# Fitting a minibinder sheet to the helices of Q553D3

The site on the target, UniProt Q553D3, poses a mixed chemical problem: its helices expose hydrophobic side chains among lysines, glutamates and small polar groups. A binder has to cover the greasy surface while leaving the nearby charges paired or solvated. Here a 95-residue minibinder meets it with four β-strands.

All structures and binding effects described here come from computation, not from measurement at the bench.

Target sequence: NRFKSVNELYSTELSYLNSLLILRDFYFIPMEVEARVTKLFKSEEINKVFSNLKSILQISTEITHLLEERLSVSPVKIGDIFVKFAPIFKIYVEYVNNFDKVAPQLKAMTENPQSKKFFSEQRNKSRVATDINSLLIMPVQRCPRYELLLREILKHTQEDHVEFKNIKSAYESIKDINKYINDR

Starting binder: GSRVKILVIVMGDSPEKLREFAERVIEEARKLAEKLGGKITVVVTEDGNRLLIVITVEGLTPEEAKEIAERLKELAEELAKKLGLEVWIIVEIEK

Here is the predicted structure of the unmutated complex.
């Protein structure tokens, strides 16, 4: 039903945000510290791995907060959020275009035993079984997932529902953005 | 009271112009919040050639929330154009 599909959008956004926070707190920030303190990493290497992660993280943070607020009020209205954010998702182009370079960069970095140890230690500290590569692909997959989630919500939204127009607009806007990202 | 949240994403090749943009928008936001008795929170994220600025002002009337939203959106758009920066602005007003 509609309620379940809207809750799935929220629950997967929260899960996505948590994954981005793990990337920031257990990898990006500690690597920046090591780059300054021990010179274990170069800033160039860190930037190649993470691209514009900080921007993506902030956007997900704001979407998560808005969804939480909207889910606490009846009737639940979330379509306008994605209409508003769709143009901003253009920043995902940078991340997606850089992604082919990430795995080779990580492989090159982990040829250094100290770097390999660093990644292992951070994974243990994060208490997440998923390796960094599996976390880094999540932004590549998120915008296509938004399209599928919005399509499912639209499918369960009757044409006379107050949210129909906005959900349809959101779906179409995200579909257009996914085409934009894919063409670039 | 009502709350306004403004997400401003500004992008350009000049760190100096990005800094000027952020300083002027945030300064105006703080002045408006103080004038209206609102509580302001500002979060700035710097990411390469982008700044993401989240401005939240709480404790406003609905009319005050609309006023701050309109004024800051207009300032951000005008300043981005003047400085040759690309900008996206999302405004959310909550009761």
């Amino acid at each position: 039903n509609r309620f379940k599909s809207v809750n799935e959008l929220y629950s997967t956004e929260l899960s996505y945000l948590n994954s981005l926070l793990i990337l920031r707190d257990f990898y990006f920030i500690p690597m920046e510290v090591e780059a300054r303190v021990t010179k274990l990493f170069k800033s160039e290497e860190i930037n190649k791995v993470f691209s514009n992660l900080k921007s993506i993280l902030q956007i997900s943070t704001e979407i998560t907060h808005l969804l939480e607020e909207r889910l606490s009020v009846s009737p639940v209205k979330i379509g306008d959020i994605f209409v508003k954010f769709a143009p901003i998702f253009k920043i995902y182009v940078e991340y997606v275009n850089n992604f082919d370079k990430v795995a080779p960069q990580l492989k090159a970095m982990t040829e250094n035993p100290q770097s390999k140890k660093f990644f292992s230690e951070q994974r243990n500290k994060s208490r997440v079984a998923t390796d960094i590569n599996s976390l880094l692909i999540m932004p590549v997959q998120r915008c296509p997932r938004y399209e599928l989630l919005l399509r499912e919500i639209l499918k369960h939204t009757q044409e006379d529902h107050v949210e129909f127009k906005n959900i349809k607009s959101a779906y179409e806007s995200i579909k257009d953005i996914n085409k934009y990202i894919n063409d670039r | 009271g009502s709350r306004v949240k403004i997400l401003v994403i500004v992008m350009g090749d000049s760190p100096e112009k990005l800094r000027e943009f952020a300083e002027r928008v945030i300064e105006e936001a703080r002045k408006l919040a103080e004038k209206l008795g609102g509580k302001i929170t500002v979060v700035v994220t710097e990411d390469g050639n982008r700044l993401l600025i989240v401005i939240t002002v709480e404790g406003l009337t609905p009319e005050e929330a609309k006023e701050i939203a309109e004024r800051l959106k207009e300032l951000a758009e005008e300043l981005a154009k003047k400085l040759g920066l690309e900008v996206w602005i999302i405004v959310e007003i909550e009761k």

Every edit is to the binder. Each variant is built on and compared with the reference, the best design up to that point.

## W88→Y/I90→M

Both edits lie on strand 4, where W88 rests on target I88, and I90 on target K84, F85 and I88. As far as binding goes, the pair is predicted to be slightly beneficial, and it becomes the reference.

Y88 lies against target P87 and K90, while M90 keeps the isoleucine's partners. The shifted aromatic contact may help, but neither edit is tested alone.

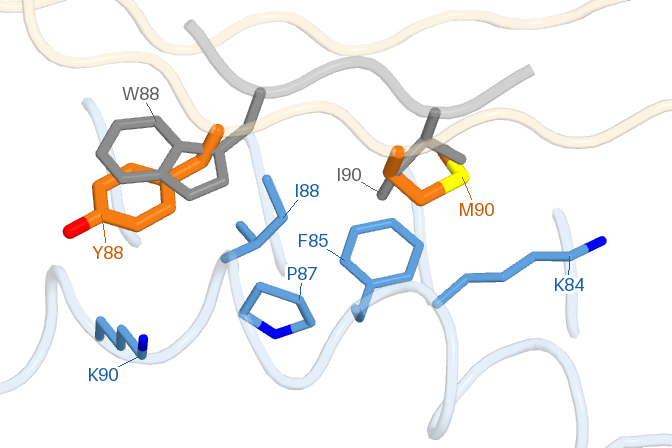
W88→Y/I90→M beside target K84, F85, P87, I88 and K90, with old side chains gray, new ones orange and target residues blue. Dashes in these pictures mark polar contacts in a single prediction; some don't hold up in repeat predictions, and the text doesn't count them.

## V43→R/M90→I

V43, on strand 2, only grazes target Q58, while M90 covers target K84, F85 and I88. These edits yield a binder expected to grip less firmly than the reference, and they are dropped.

R43 brushes target Q58 and E62 without forming a salt bridge, and I90 covers the same patch as methionine. An unpaired charge may be the cost, though the contacts give no clear explanation.

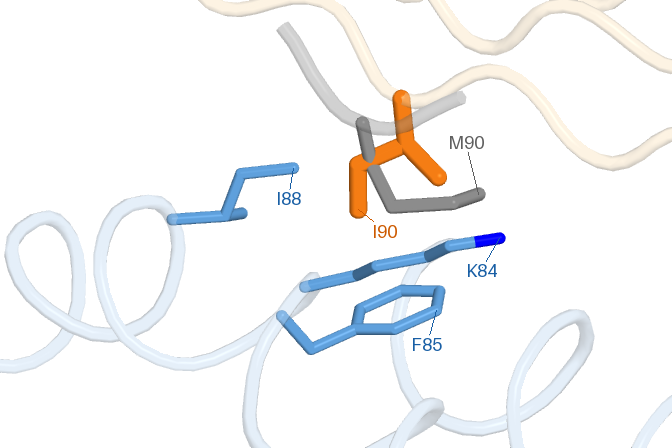
M90→I against target K84, F85 and I88.

## L7→Y/M90→I

The same reversion at 90 accompanies an edit to L7, which leans from strand 1 onto target F85 and I88. With these edits, predicted affinity falls sharply, so the reference stands.

The binder no longer settles into a reliable position, leaving no contacts to interpret. One possibility is that this partly hydrophobic spot cannot satisfy a tyrosine hydroxyl.

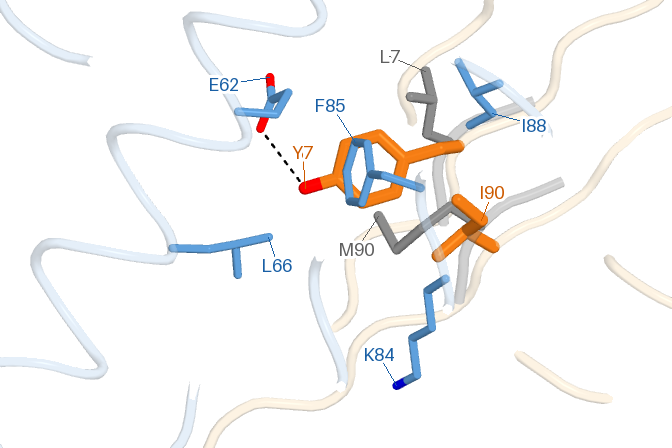
L7→Y/M90→I with target E62, L66, K84, F85 and I88.

## M11→R/M90→I

M11, on strand 1, has no lasting contact with the target, and M90 again reverts over its patch. Carrying both edits, the binder is severely impaired in modelled binding, and neither is kept.

Its placement on the target is again uncertain. Repulsion between arginine and nearby target K90 is plausible, but remains an inference.

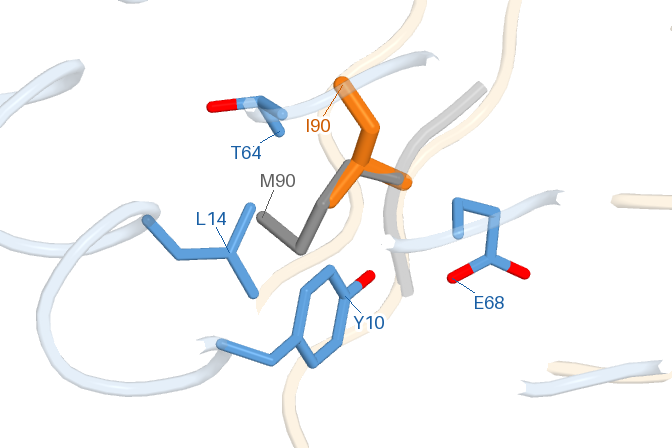
M90→I, with the old binder laid onto the new pose, beside target Y10, L14, T64 and E68.

## T41→R/M90→I

T41, on strand 2, also lacks a steady partner on the target. Replacing it alongside the reversion at 90 is computed to be a slightly affinity-reducing change, so the reference holds.

R41 finds no partner either. Binder I9 trades target I91 for I59, and Y88 leaves target K90, but such shifts do not clearly explain the small loss.

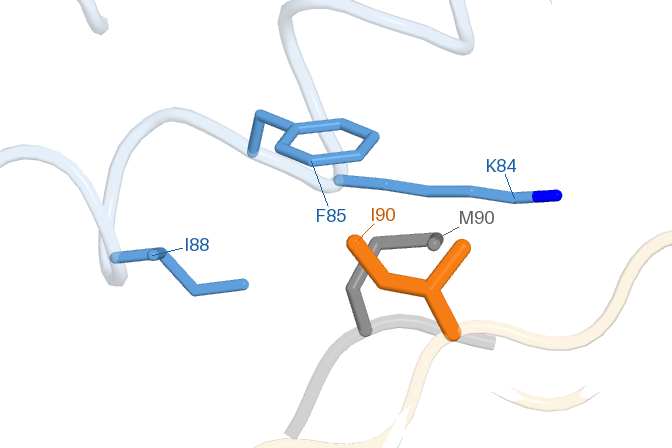
M90→I beside target K84, F85 and I88.

## T45→E/M90→I

Further along strand 2, T45 skims target K54 and Q58, and its edit is likewise paired with the reversion. For binding, the combination is predicted to be detrimental, and it is set aside.

E45 forms a salt bridge with target K54. However, binder R3 loses its bridge to target E69, and L7 and I9 leave target F85 and I88 respectively. Despite fresh packing elsewhere, the new ion pair may come at the expense of strand 1's fit.

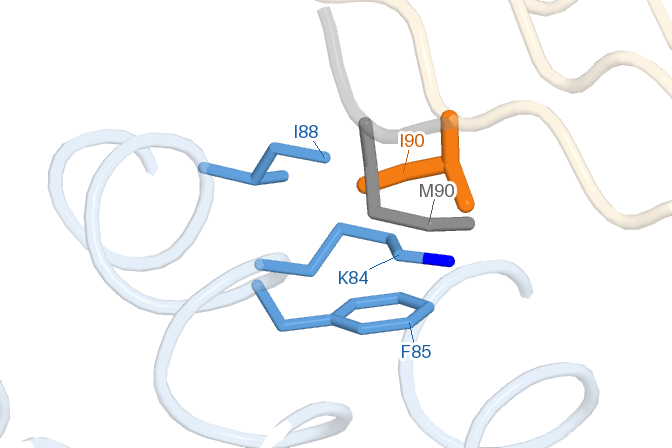
M90→I with target K84, F85 and I88 around it.

## I9→M/M11→E/M90→I

On strand 1, I9 touches target I88 and I91 while M11 has no steady partner; M90 sits on its usual patch. The triple edit yields a binder predicted to grip more firmly, and this becomes the reference.

M9 lies against target I88 and K90, E11 forms a salt bridge with that lysine, and I90 keeps methionine's contacts. Charge complementarity would fit both this result and the arginine variant at 11, although the credit cannot be divided among the edits.

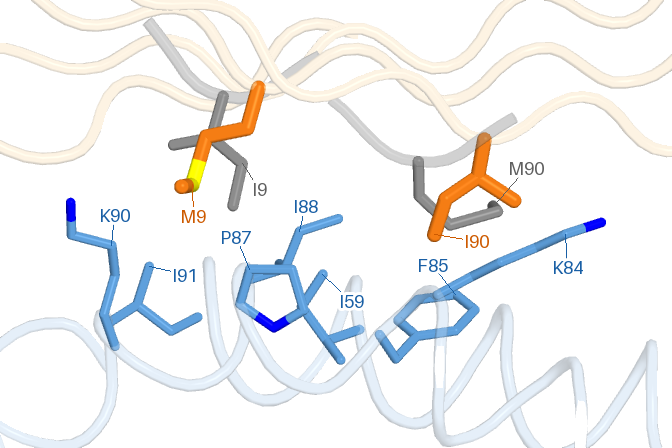
I9→M and M90→I among target I59, K84, F85, P87, I88, K90 and I91.

## L52→F

L52, on strand 3, sits against target S55 and I59. With phenylalanine there, affinity is expected to stay about where it is, and the reference keeps leucine.

F52 retains those neighbours and adds target Q58. Binder T45 gains a hydrogen bond to Q58 but gives up packing against target K54 and S55, so gains and losses may cancel.

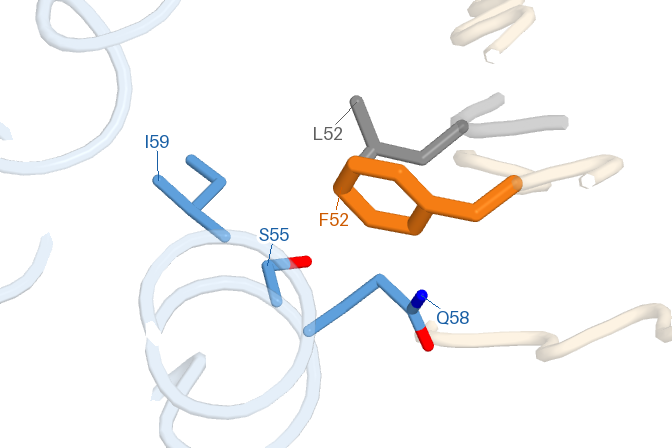
L52→F against target S55, Q58 and I59.

## L7→I/E94→R

L7 now touches target E62 and F85, while the binder's E94, on strand 4, lies against the like-charged target E69. Carrying both edits, the binder is essentially unchanged in predicted binding, and the reference stays.

I7 keeps leucine's partners, and binder R94 and R3 both bridge to target E69. Meanwhile binder D47 loses its hold on target S55, and R50 leaves target I91, perhaps offsetting the better charge match.

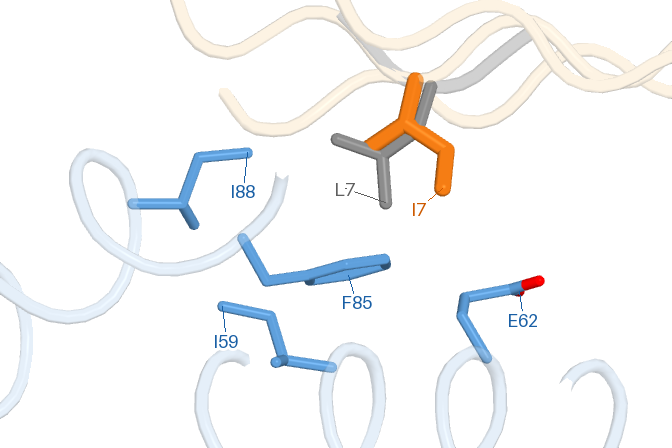
L7→I near target I59, E62, F85 and I88.

## L7→I/L52→F/E94→R

This variant merges the previous two, replacing L7 at target E62 and F85, L52 at target S55 and I59, and binder E94 beside target E69. In the modelled complex it is an affinity-enhancing change, and it becomes the reference.

I7 touches target E62, F52 adds target Q58, and R94 pairs with target E69, this time with the contacts of binder D47 and R50 intact. Edits that were neutral apart help together, possibly because phenylalanine steadies one end of the sheet while arginine secures the other.

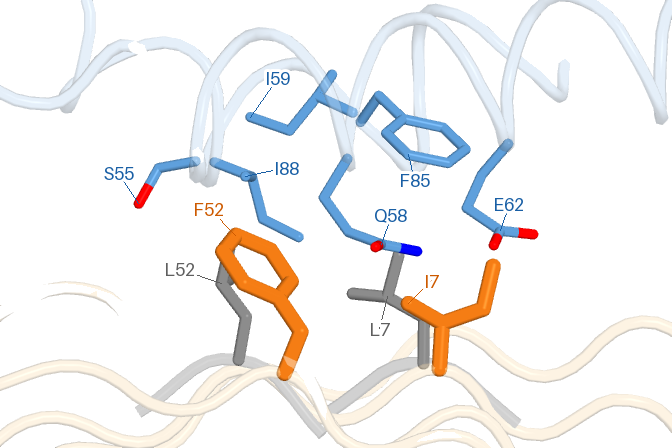
L7→I and L52→F with target S55, Q58, I59, E62, F85 and I88.

## I7→F

In the reference, I7 rests against target E62. As far as binding goes, phenylalanine is predicted to be about neutral, and isoleucine stays.

F7 also reaches target F85 and I88, but binder V91 and E92 lose their polar links to target K84, which may offset that. Since a ring fits here, bulk alone seems unlikely to explain the tyrosine variant, though the surrounding sequence differs.

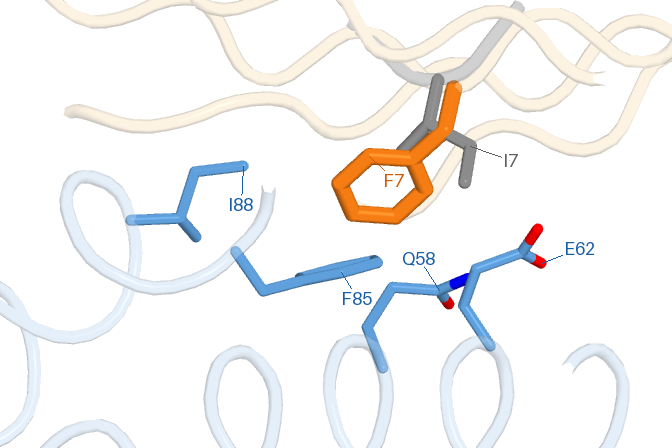
I7→F beside target Q58, E62, F85 and I88.

## K5→R/I7→L/V8→I

Along strand 1, K5 forms a salt bridge with target E62, I7 touches the same glutamate, and V8 has no persistent target contact. The edits yield a binder expected to grip slightly less firmly, and they are not kept.

R5 preserves the bridge and adds target H65, L7 adds target F85, and I8 remains uninvolved. These contacts do not account for the decline.

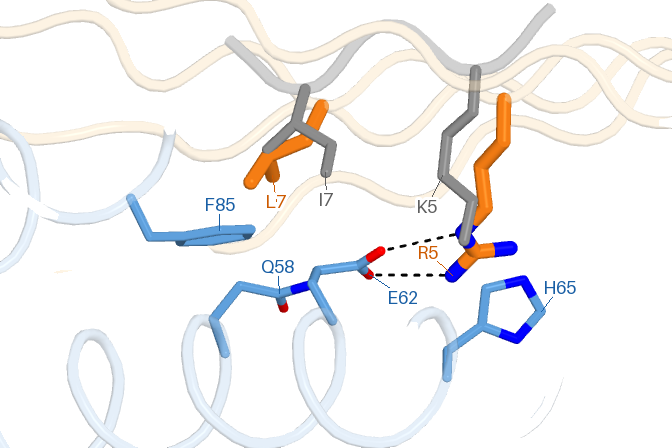
K5→R and I7→L near target Q58, E62, H65 and F85.

## M9→I

M9 now spans target I88 and I91. On returning to isoleucine, computed affinity stays roughly level, and methionine remains.

I9 touches only I88 of that pair. The bridges from binder E11 to target K90 and from binder R50 to target E94 disappear, while Y88 gains a hydrogen bond to the target K84 backbone. This suggests that neither methionine nor the E11 bridge is indispensable.

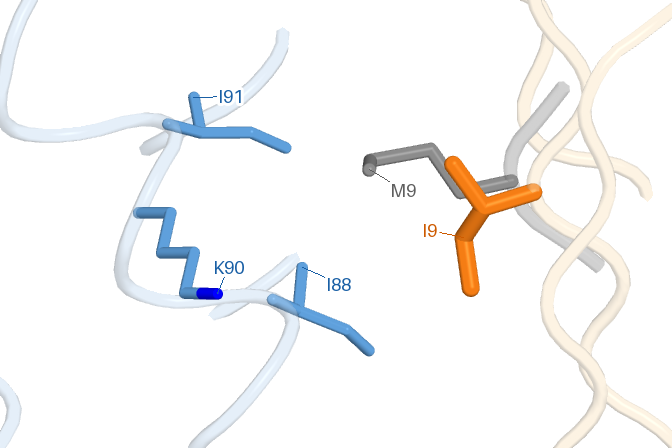
M9→I against target I88, K90 and I91.

## K5→R/V8→I

Here K5, paired with target E62, and the uninvolved V8 change while I7 stays. Carrying these edits, the binder is about unchanged in modelled binding, so the reference holds.

R5 makes the same bridge and I8 still finds no partner, so either positive residue seems to serve at 5. Comparison with K5→R/I7→L/V8→I hints at a slight preference for isoleucine over leucine at 7 in this setting.

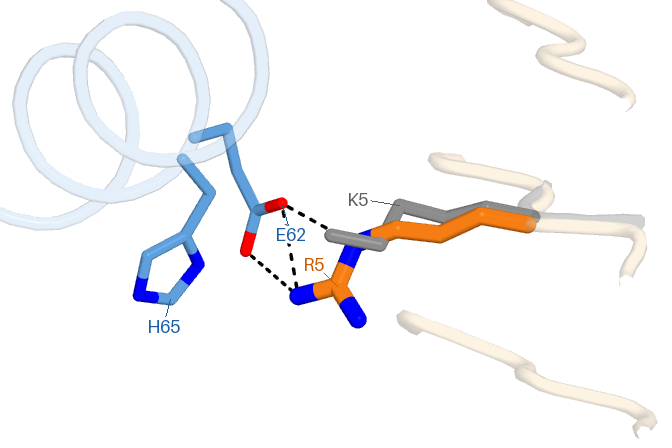
K5→R beside target E62 and H65.

## I90→Y

I90 nestles against target K84, F85 and I88. For the complex, tyrosine is predicted to be an affinity-reducing change, and isoleucine is retained.

Y90 keeps K84 and F85, reaches target L66 and I81, and hydrogen-bonds to target R70. It leaves target I88, however, and binder E11 loses its bridge to target K90. The ring probably fits this patch less well than an aliphatic chain, disturbing contacts elsewhere.

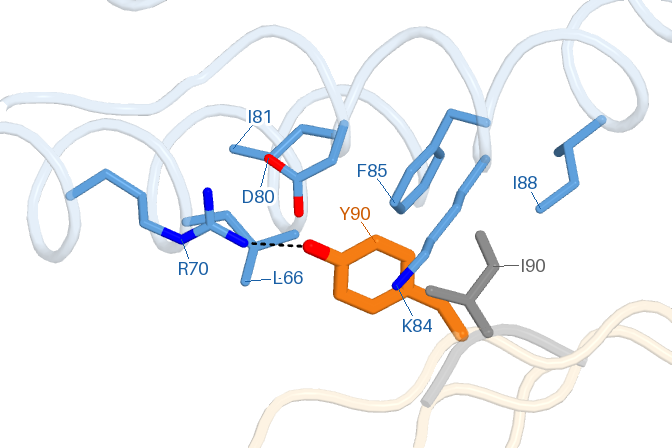
I90→Y among target L66, R70, D80, I81, K84, F85 and I88.

## L7→I/I9→M/M11→E/L52→F/W88→Y/E94→R

The best design overall is the reference established by L7→I/L52→F/E94→R. It also carries M9, E11 and Y88, with position 90 back at isoleucine. It is predicted to bind far better than the start, and its interface is modelled with confidence.

Final binder: GSRVKIIVMVEGDSPEKLREFAERVIEEARKLAEKLGGKITVVVTEDGNRLFIVITVEGLTPEEAKEIAERLKELAEELAKKLGLEVYIIVEIRK

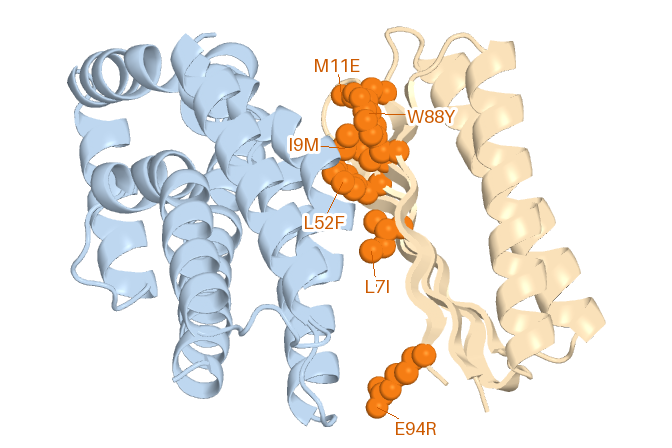
The final complex, with the target pale blue, the binder pale orange and side chains that differ from the start as orange spheres.

## What this target wants

The predictions favor aliphatic side chains at binder positions 9 and 90, with tyrosine at 88, over the target surface from K84 to I91. Position 7 accepts isoleucine, leucine or phenylalanine. Phenylalanine at 52 covers target S55, Q58 and I59, but its benefit appears only alongside I7 and R94.

Around that core, they favor complementary charges: positive at binder 3 and 94 for target E69, at 5 for target E62 and at 50 for target E94; negative at 11 for target K90 and at 92 for target R70 and K84. Binder T45 and D47 supply hydrogen bonds to target Q58 and S55.

They disfavor tyrosine at 90. They also argue strongly against tyrosine at 7 and arginine at 11, plainly against arginine at 43 and glutamate at 45, and slightly against arginine at 41, although each of those comes paired with M90→I. An added contact is best weighed against what the rest of the sheet gives up to make it.